Mutating a nanobody against YbcJ

The target is the ribosome-associated protein YbcJ, an S4-like RNA binding protein from Panacagrimonas perspica.

Target sequence: MRPGTMQRLGVTGFTRDAGACARRLSFRFFPTIRLMQTTTFTLEADYVELNQLLKLCGACESGGAGKMLVAEGRVSVDGKVESRKTAKIRAGQIVNCDDLRIRVVAGPA

Starting nanobody, numbered sequentially along the chain: QLQLVESGGGLVQAGGSMRLSCAASRNIDNMLLGWHRQAPGKQRELVAKIGIVRAFYADSVKGRFTISRDNTKNTVYLQMNSLKVEDTAVYYCAADSYRVKGDYWGQGTQVTVSS

Modelled complex:
Amino acid sequence: MRPGTMQRLGVTGFTRDAGACARRLSFRFFPTIRLMQTTTFTLEADYVELNQLLKLCGACESGGAGKMLVAEGRVSVDGKVESRKTAKIRAGQIVNCDDLRIRVVAGPA
Amino acid sequence: QLQLVESGGGLVQAGGSMRLSCAASRNIDNMLLGWHRQAPGKQRELVAKIGIVRAFYADSVKGRFTISRDNTKNTVYLQMNSLKVEDTAVYYCAADSYRVKGDYWGQGTQVTVSS
């Protein structure tokens, strides 16, 4: 069973648990806040293939693993789940995969 | 085209630390970079990779090795702590770019961990 405690970052952010019949909760943990990782990918060409973009940004270890993420429905482009594993991603598009958000921008002209 | 030059290898006692460097001849901002190693009689294996925002590690090195990059110096590092005799190998830097198929490889640097 998990405690219903919300964890917070830092000393001022501690979530406290009281337990008279106490299981010893980890009194000392600073809450870990799960942040969306936002990054910008600057194109070097007109587009990048979706599975390669995921690899290069670090969502996965390989282009093949990127294709699997897409097949599992874990990747969206501009807010819509993308099913095409090698979809061409162009400047102005936003790709989300789990907690990763990738803004794709044009390279210098 | 892209040249990768490893440095920092050598002899170290078990339990020790060592940092490898890999200098690239070109900008590495959009590359997937990594370290591989090949022990005598074994196939080359992945040690760590680093993309733009995240890194990956082989299970055998998690918690002991840290890959990092300094894009302003076009350099990738491998910090190796708590070294074991089993870490003895030639370590190779590798780069993968989305514009050019195939990996680029350095010449390798020998790491020898003595007991």
């Amino acid at each position: 069973m998990r405690p219903g405690t919300m964890q917070r970052l830092g000393v001022t952010g501690f979530t406290r648990d009281a337990g008279a019949c106490a299981r010893r909760l980890s009194f000392r943990f600073f809450p870990t806040i799960r942040l969306m990782q936002t990054t910008t990918f600057t194109l070097e060409a007109d587009y990048v293939e979706l599975n390669q973009l995921l690899k290069l940004c670090g969502a996965c270890e390989s282009g093949g693993a990127g294709k699997m993420l897409v097949a599992e429905g874990r990747v969206s482009v501009d807010g819509k789940v993308e099913s095409r594993k090698t979809a061409k991603i162009r400047a102005g598009q936003i790709v989300n995969c789990d907690d990763l958000r990738i803004r794709v921008v044009a390279g210098p002209a | 085209q892209l040249q990768l030059v490893e440095s920092g290898g050598g002899l170290v006692q078990a339990g020790g630390s060592m940092r490898l460097s890999c200098a690239a001849s070109r900008n590495i901002d959009n590359m997937l970079l990594g370290w591989h190693r090949q022990a005598p009689g074994k196939q080359r294996e992945l040690v760590a990779k680093i993309g733009i925002v995240r890194a990956f590690y082989a299970d055998s090195v998690k918690g002991r090795f840290t890959i990092s990059r300094d894009n302003t110096k076009n350099t990738v590092y491998l910090q190796m702590n708590s070294l074991k005799v089993e870490d003895t190998a030639v370590y190779y830097c590798a780069a993968d770019s989305y514009r050019v198929k195939g990996d680029y490889w350095g010449q390798g640097t020998q790491v020898t961990v003595s007991s």

All structures and binding effects described here are predictions, and none has been measured.

1. Predicted affinity following L32->D turns out far lower than that of the starting nanobody, which remains the working design. In the binder's CDR1 loop, L32 rests against target K55. Aspartate could in principle pair with that lysine, but the mutant cannot be placed on the target with confidence. The site probably needs a nonpolar partner for the lysine's hydrocarbon stem.

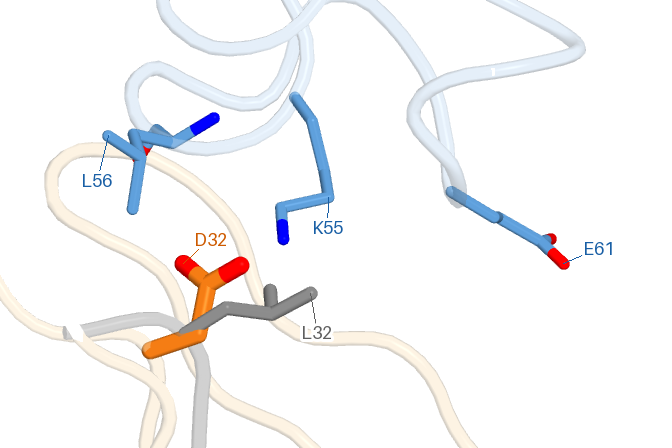
L32->D near target K55, L56 and E61, with the old side chain gray, the new one orange and target residues blue. Each close-up shows one of several predicted models, with close polar atoms joined by dashes; the text follows the consensus of the predictions, so the two can differ.

2. With Y98->K in place, the binder is predicted to underperform the working design. This CDR3 tyrosine lies against target F41, E44, V48 and L56 and hydrogen-bonds to the E44 backbone. Lysine touches only V48, and binder R99 also loses contact with E44. A charged group may be poorly suited to this largely nonpolar patch, and Y98 stays.

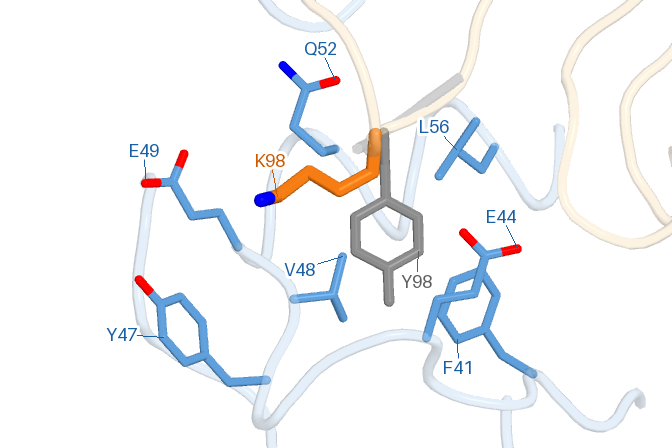
Y98->K among target residues including F41, E44, V48 and L56.

3. R54->K weakens computed binding to the target. In CDR2, either side chain touches target G58 and forms a salt bridge with target D99, but only arginine also hydrogen-bonds to target Q37. Its branched guanidinium group seems to serve two partners where lysine's single amine serves one. R54 is retained.

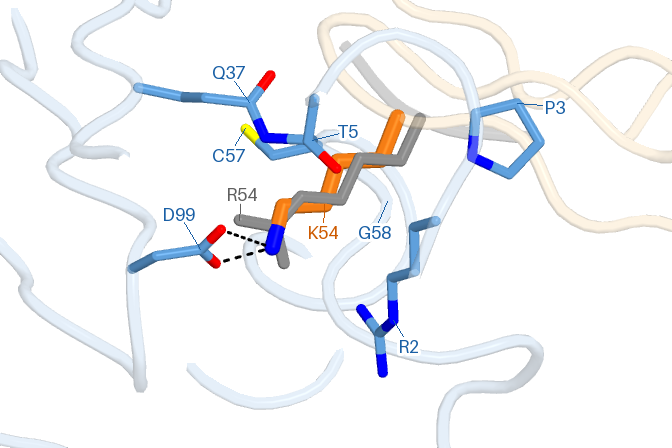
R54->K with nearby target residues, including Q37, G58 and D99.

4. The Y98->V mutant is expected to bind about as tightly as the working design, and is not adopted. Valine keeps the contact with target L56 but gives up F41, V48 and E44, including the backbone hydrogen bond. Those contacts thus appear dispensable, which suggests that lysine suffers here more from its charge than from the absence of the ring.

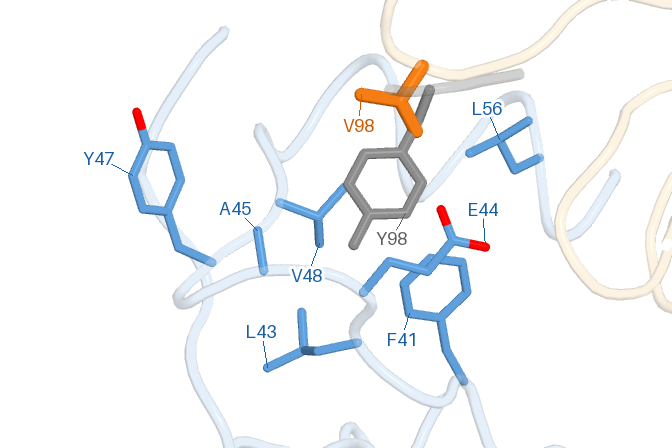
Y98->V beside the target patch that includes F41, E44, V48 and L56.

5. When F56->Y is introduced, the modelled complex is weaker. F56 in CDR2 lies across target G58, C60 and E61. Tyrosine still touches E61, but trades the packing against G58 and C60 for a hydrogen bond to the G58 backbone. Close nonpolar contact with this loop may be worth more than the added bond, and F56 remains.

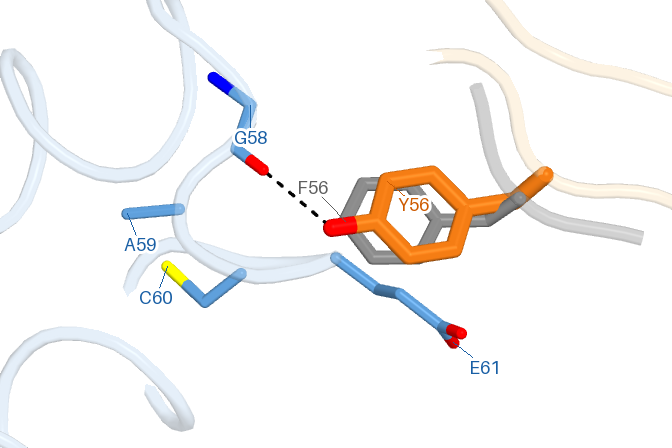
F56->Y against target G58, A59, C60 and E61.

6. Mutant N30->S shows a predicted gain in affinity and becomes the working design. In CDR1, serine preserves asparagine's contact with target F41 and its hydrogen bond to the target T42 backbone, while releasing target E44. Elsewhere, binder K49 settles against target E61. The smaller side chain plausibly makes the same backbone bond with less crowding.

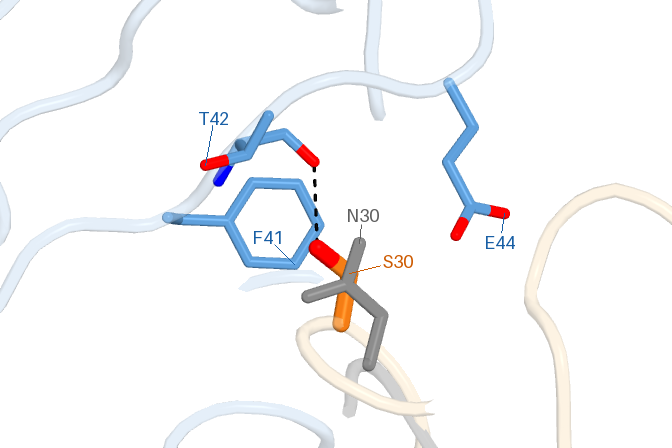
N30->S beside target F41, T42 and E44.

7. Computed affinity following D103->P turns out lower, so the working design keeps its aspartate. Neither residue at this CDR3 position makes lasting contact with the target, and the contacts do not explain the loss. Proline removes a charge and restricts the backbone, either of which could act indirectly.

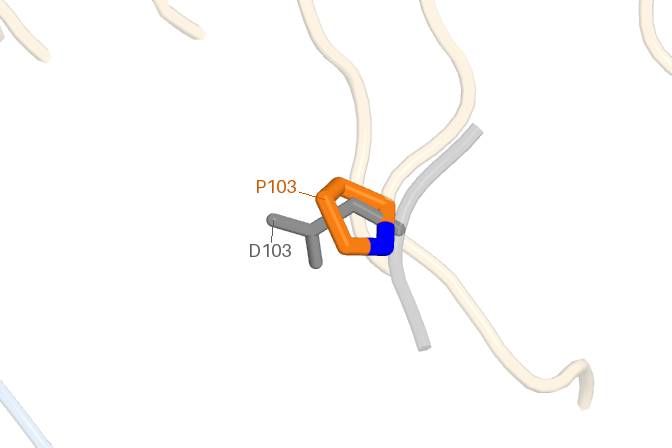
D103->P, with no target residue close enough to be drawn.

8. With S30->D and R54->K in place, the binder is predicted to fall far short of the working design, and both are discarded. Beforehand, S30 engages target F41 and the T42 backbone, while R54 touches target G58. The mutant yields no reliable binding geometry. Aspartate may be repelled by target E44, but R54->K is unfavorable alone in mutant 3, so the blame cannot be apportioned.

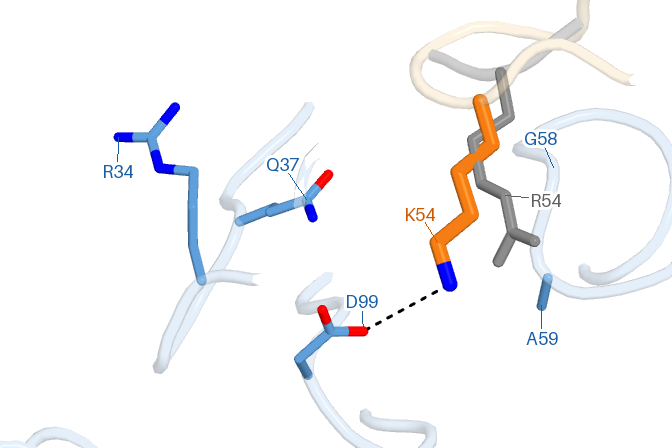
R54->K near target residues including Q37, G58 and D99.

9. Together, R99->G and D103->P strengthen predicted binding, and both enter the working design. Binder R99 touches target E44 and hydrogen-bonds to its backbone, whereas neither G99 nor P103 holds on to the target. Binder Y98 shifts from target F41 and E44 to Y47 and E49, and binder V53 gains target Q37. Since D103->P alone is unfavorable, glycine appears to make the difference, perhaps by letting CDR3 rearrange, though it is never tested without the proline.

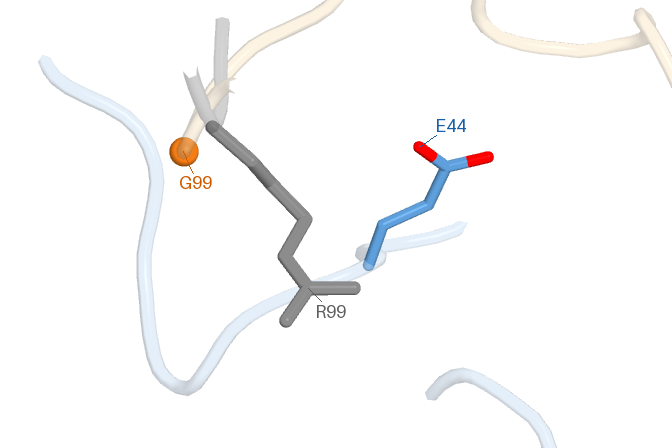
R99->G beside target E44.

10. The mutant carrying S30->N and V53->I is expected to bind far more loosely, and is set aside. N30 keeps serine's contacts with target F41 and T42. In CDR2, I53 retains valine's contacts with target Q37 and L100 and its backbone bond to C57, but loses T39. Binder K49 and Y98 also lose some packing. Added bulk at both sites may unseat the binder, although the two effects are not separated.

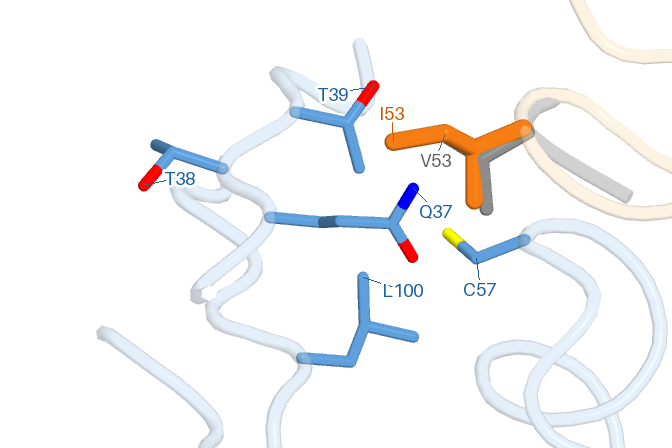
V53->I among target Q37, T38, T39, C57 and L100.

11. R26->N weakens modelled binding to the target. In the working design, R26 of CDR1 forms a salt bridge with target E44. The shorter, neutral asparagine finds no stable partner, and a hydrogen bond gained between binder R54 and target Q37 apparently fails to compensate. R26 is kept.

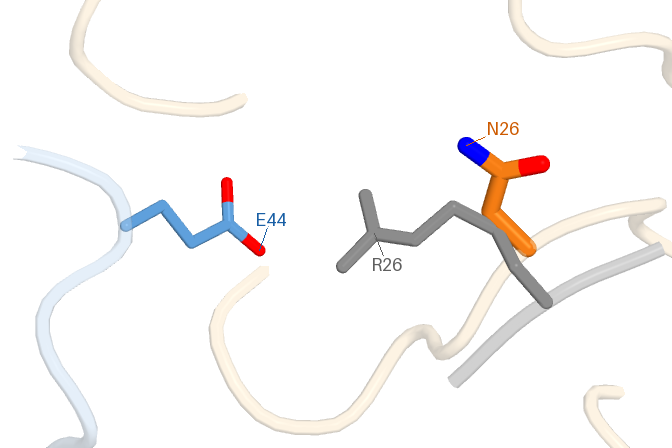
R26->N near target E44.

12. When K49->N is introduced, the predicted complex is weaker. K49 in CDR2 lies against target E61 and donates a hydrogen bond to its backbone, while asparagine only grazes that residue. An amide can also donate hydrogen bonds, so the likely shortfall is reach, and perhaps positive charge. Lysine stays.

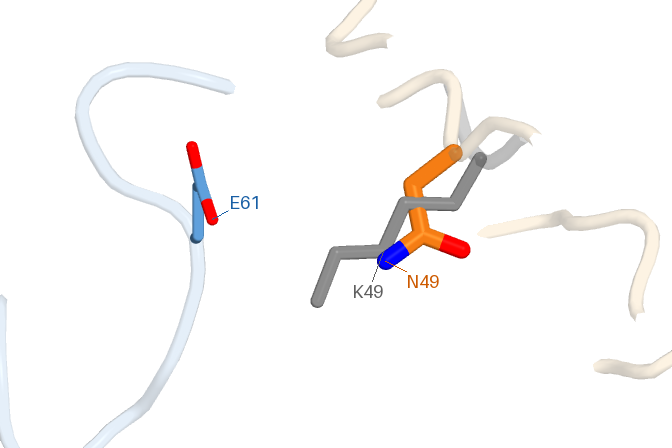
K49->N next to target E61.

13. Mutant S30->H shows a large loss in computed affinity and is dropped. Histidine touches target F41 and T42 but lacks serine's hydrogen bond to the T42 backbone. The disturbance extends to CDR2, where I52 gains target L56 but loses T39 and its backbone bond to C57, and V53 leaves target Q37. The ring is probably too large for the site.

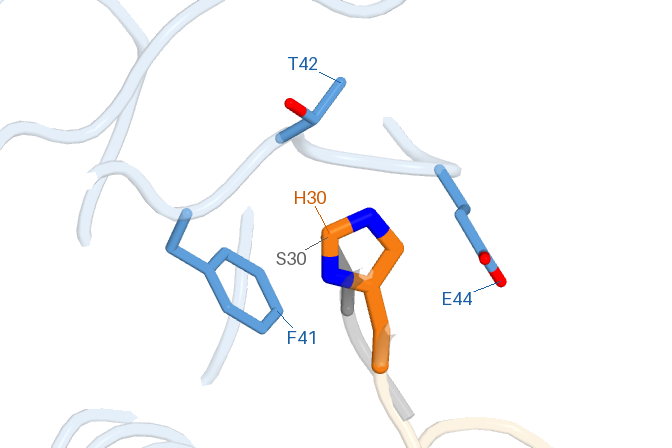
S30->H beside target F41, T42 and E44.

14. Predicted affinity following K101->G turns out higher, and the mutation joins the working design. Neither lysine nor glycine at this CDR3 position contacts the target persistently, but the adjacent binder residue V100 now rests on target E44. The benefit seems indirect, with glycine's backbone freedom perhaps letting its neighbor approach the surface.

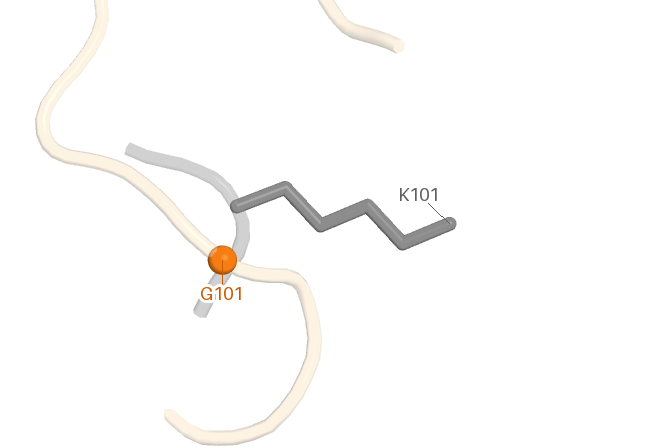
K101->G, with no target residue near enough to appear.

15. With R26->K in place, the binder is expected to underperform the working design, so arginine stays. Lysine conserves the positive charge but does not sustain the salt bridge to target E44. Taken with the asparagine mutant, this suggests that the pairing depends on arginine's length and broad guanidinium group.

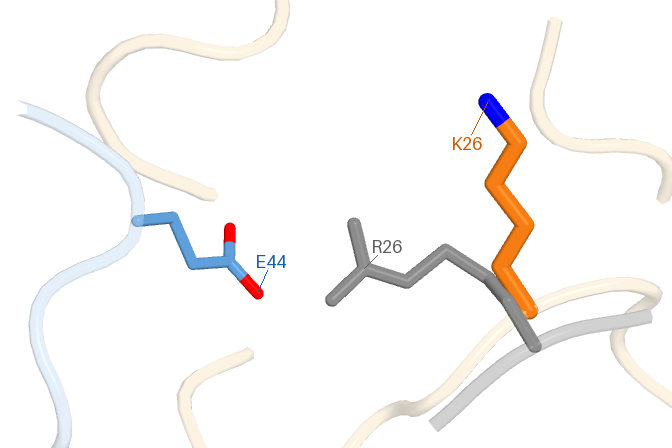
R26->K near target E44.

16. F56->N greatly weakens predicted binding and is not kept. Phenylalanine covers target G58, C60 and E61, whereas the asparagine mutant has no trustworthy placement from which to read contacts. Its loss is larger than that seen with tyrosine, consistent with this target loop favoring a broad, nonpolar ring.

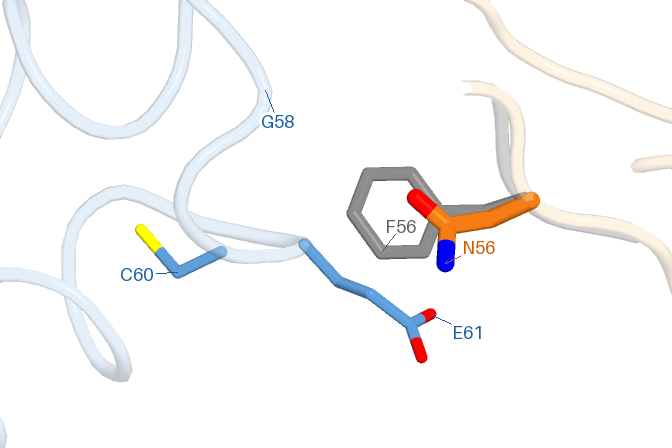
F56->N laid onto the earlier design's pose, with target G58, C60 and E61.

17. When D96->Y is introduced, the computed complex is weaker. D96 in CDR3 forms a salt bridge with target K55, which tyrosine replaces with packing against K55 and L56. Binder S97 gains a hydrogen bond to target E44, but binder V100 leaves E44 and binder I52 loses its backbone bond to target C57. Charge pairing seems to suit this site better than bulk, and D96 is retained.

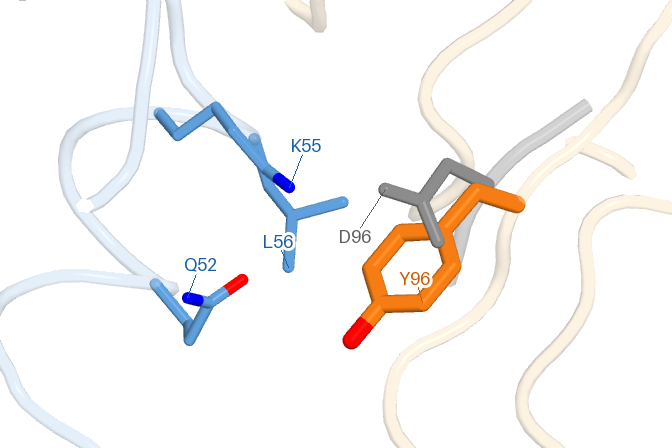
D96->Y beside target Q52, K55 and L56.

18. Mutant S30->T shows a large predicted loss in affinity, and serine remains. Threonine still touches target F41, but hydrogen-bonds to E44 instead of the T42 backbone. Binder Y98 moves from target Y47 and E49 back to F41 and E44, and binder K49 loses its packing against target E61. One extra methyl group appears enough to alter how the nanobody sits.

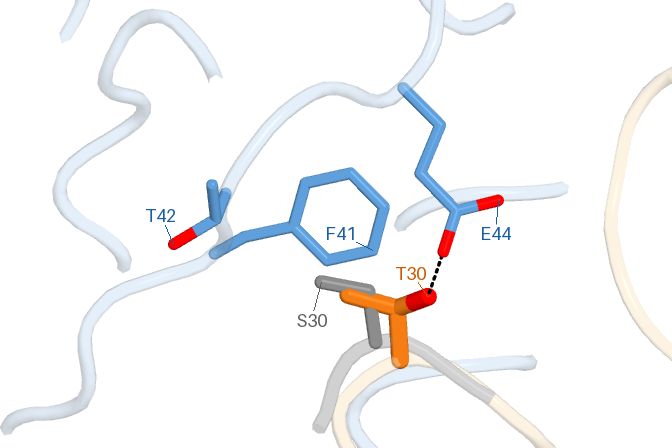
S30->T beside target F41, T42 and E44.

The best design overall carries N30->S, R99->G, K101->G and D103->P. It is predicted to bind far better than the starting nanobody, and its interface is modelled with confidence.

Final sequence: QLQLVESGGGLVQAGGSMRLSCAASRNIDSMLLGWHRQAPGKQRELVAKIGIVRAFYADSVKGRFTISRDNTKNTVYLQMNSLKVEDTAVYYCAADSYGVGGPYWGQGTQVTVSS

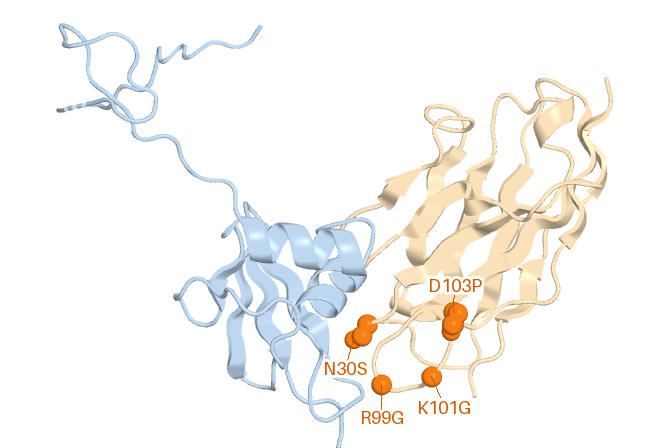
The final complex, with the target pale blue, the binder pale orange and the side chains that differ from the start as orange spheres.

Against this target, the predictions favor a binder whose CDR2 lies closely along target residues L56 to E61. Binder I52 and V53 supply backbone hydrogen bonds and nonpolar packing, F56 provides an unsubstituted aromatic ring, and the long K49 reaches the target E61 backbone. Salt bridges join binder R26 to target E44, binder R54 to target D99, and binder D96 to target K55, which also rests against the binder's nonpolar L32. Binder position 30 does best with a small serine bonded to the target T42 backbone.

In CDR3, the predictions favor glycines at 99 and 101, in the presence of P103, with Y98 and V100 making the nearby contacts. Position 98 tolerates valine in the starting design, but fares worse with lysine. The changes to avoid are larger side chains at 30, aspartate at 32, a shorter residue at 49, added polarity at 56, loss of the charge pair at 96, and lysine in place of arginine at 26 or 54.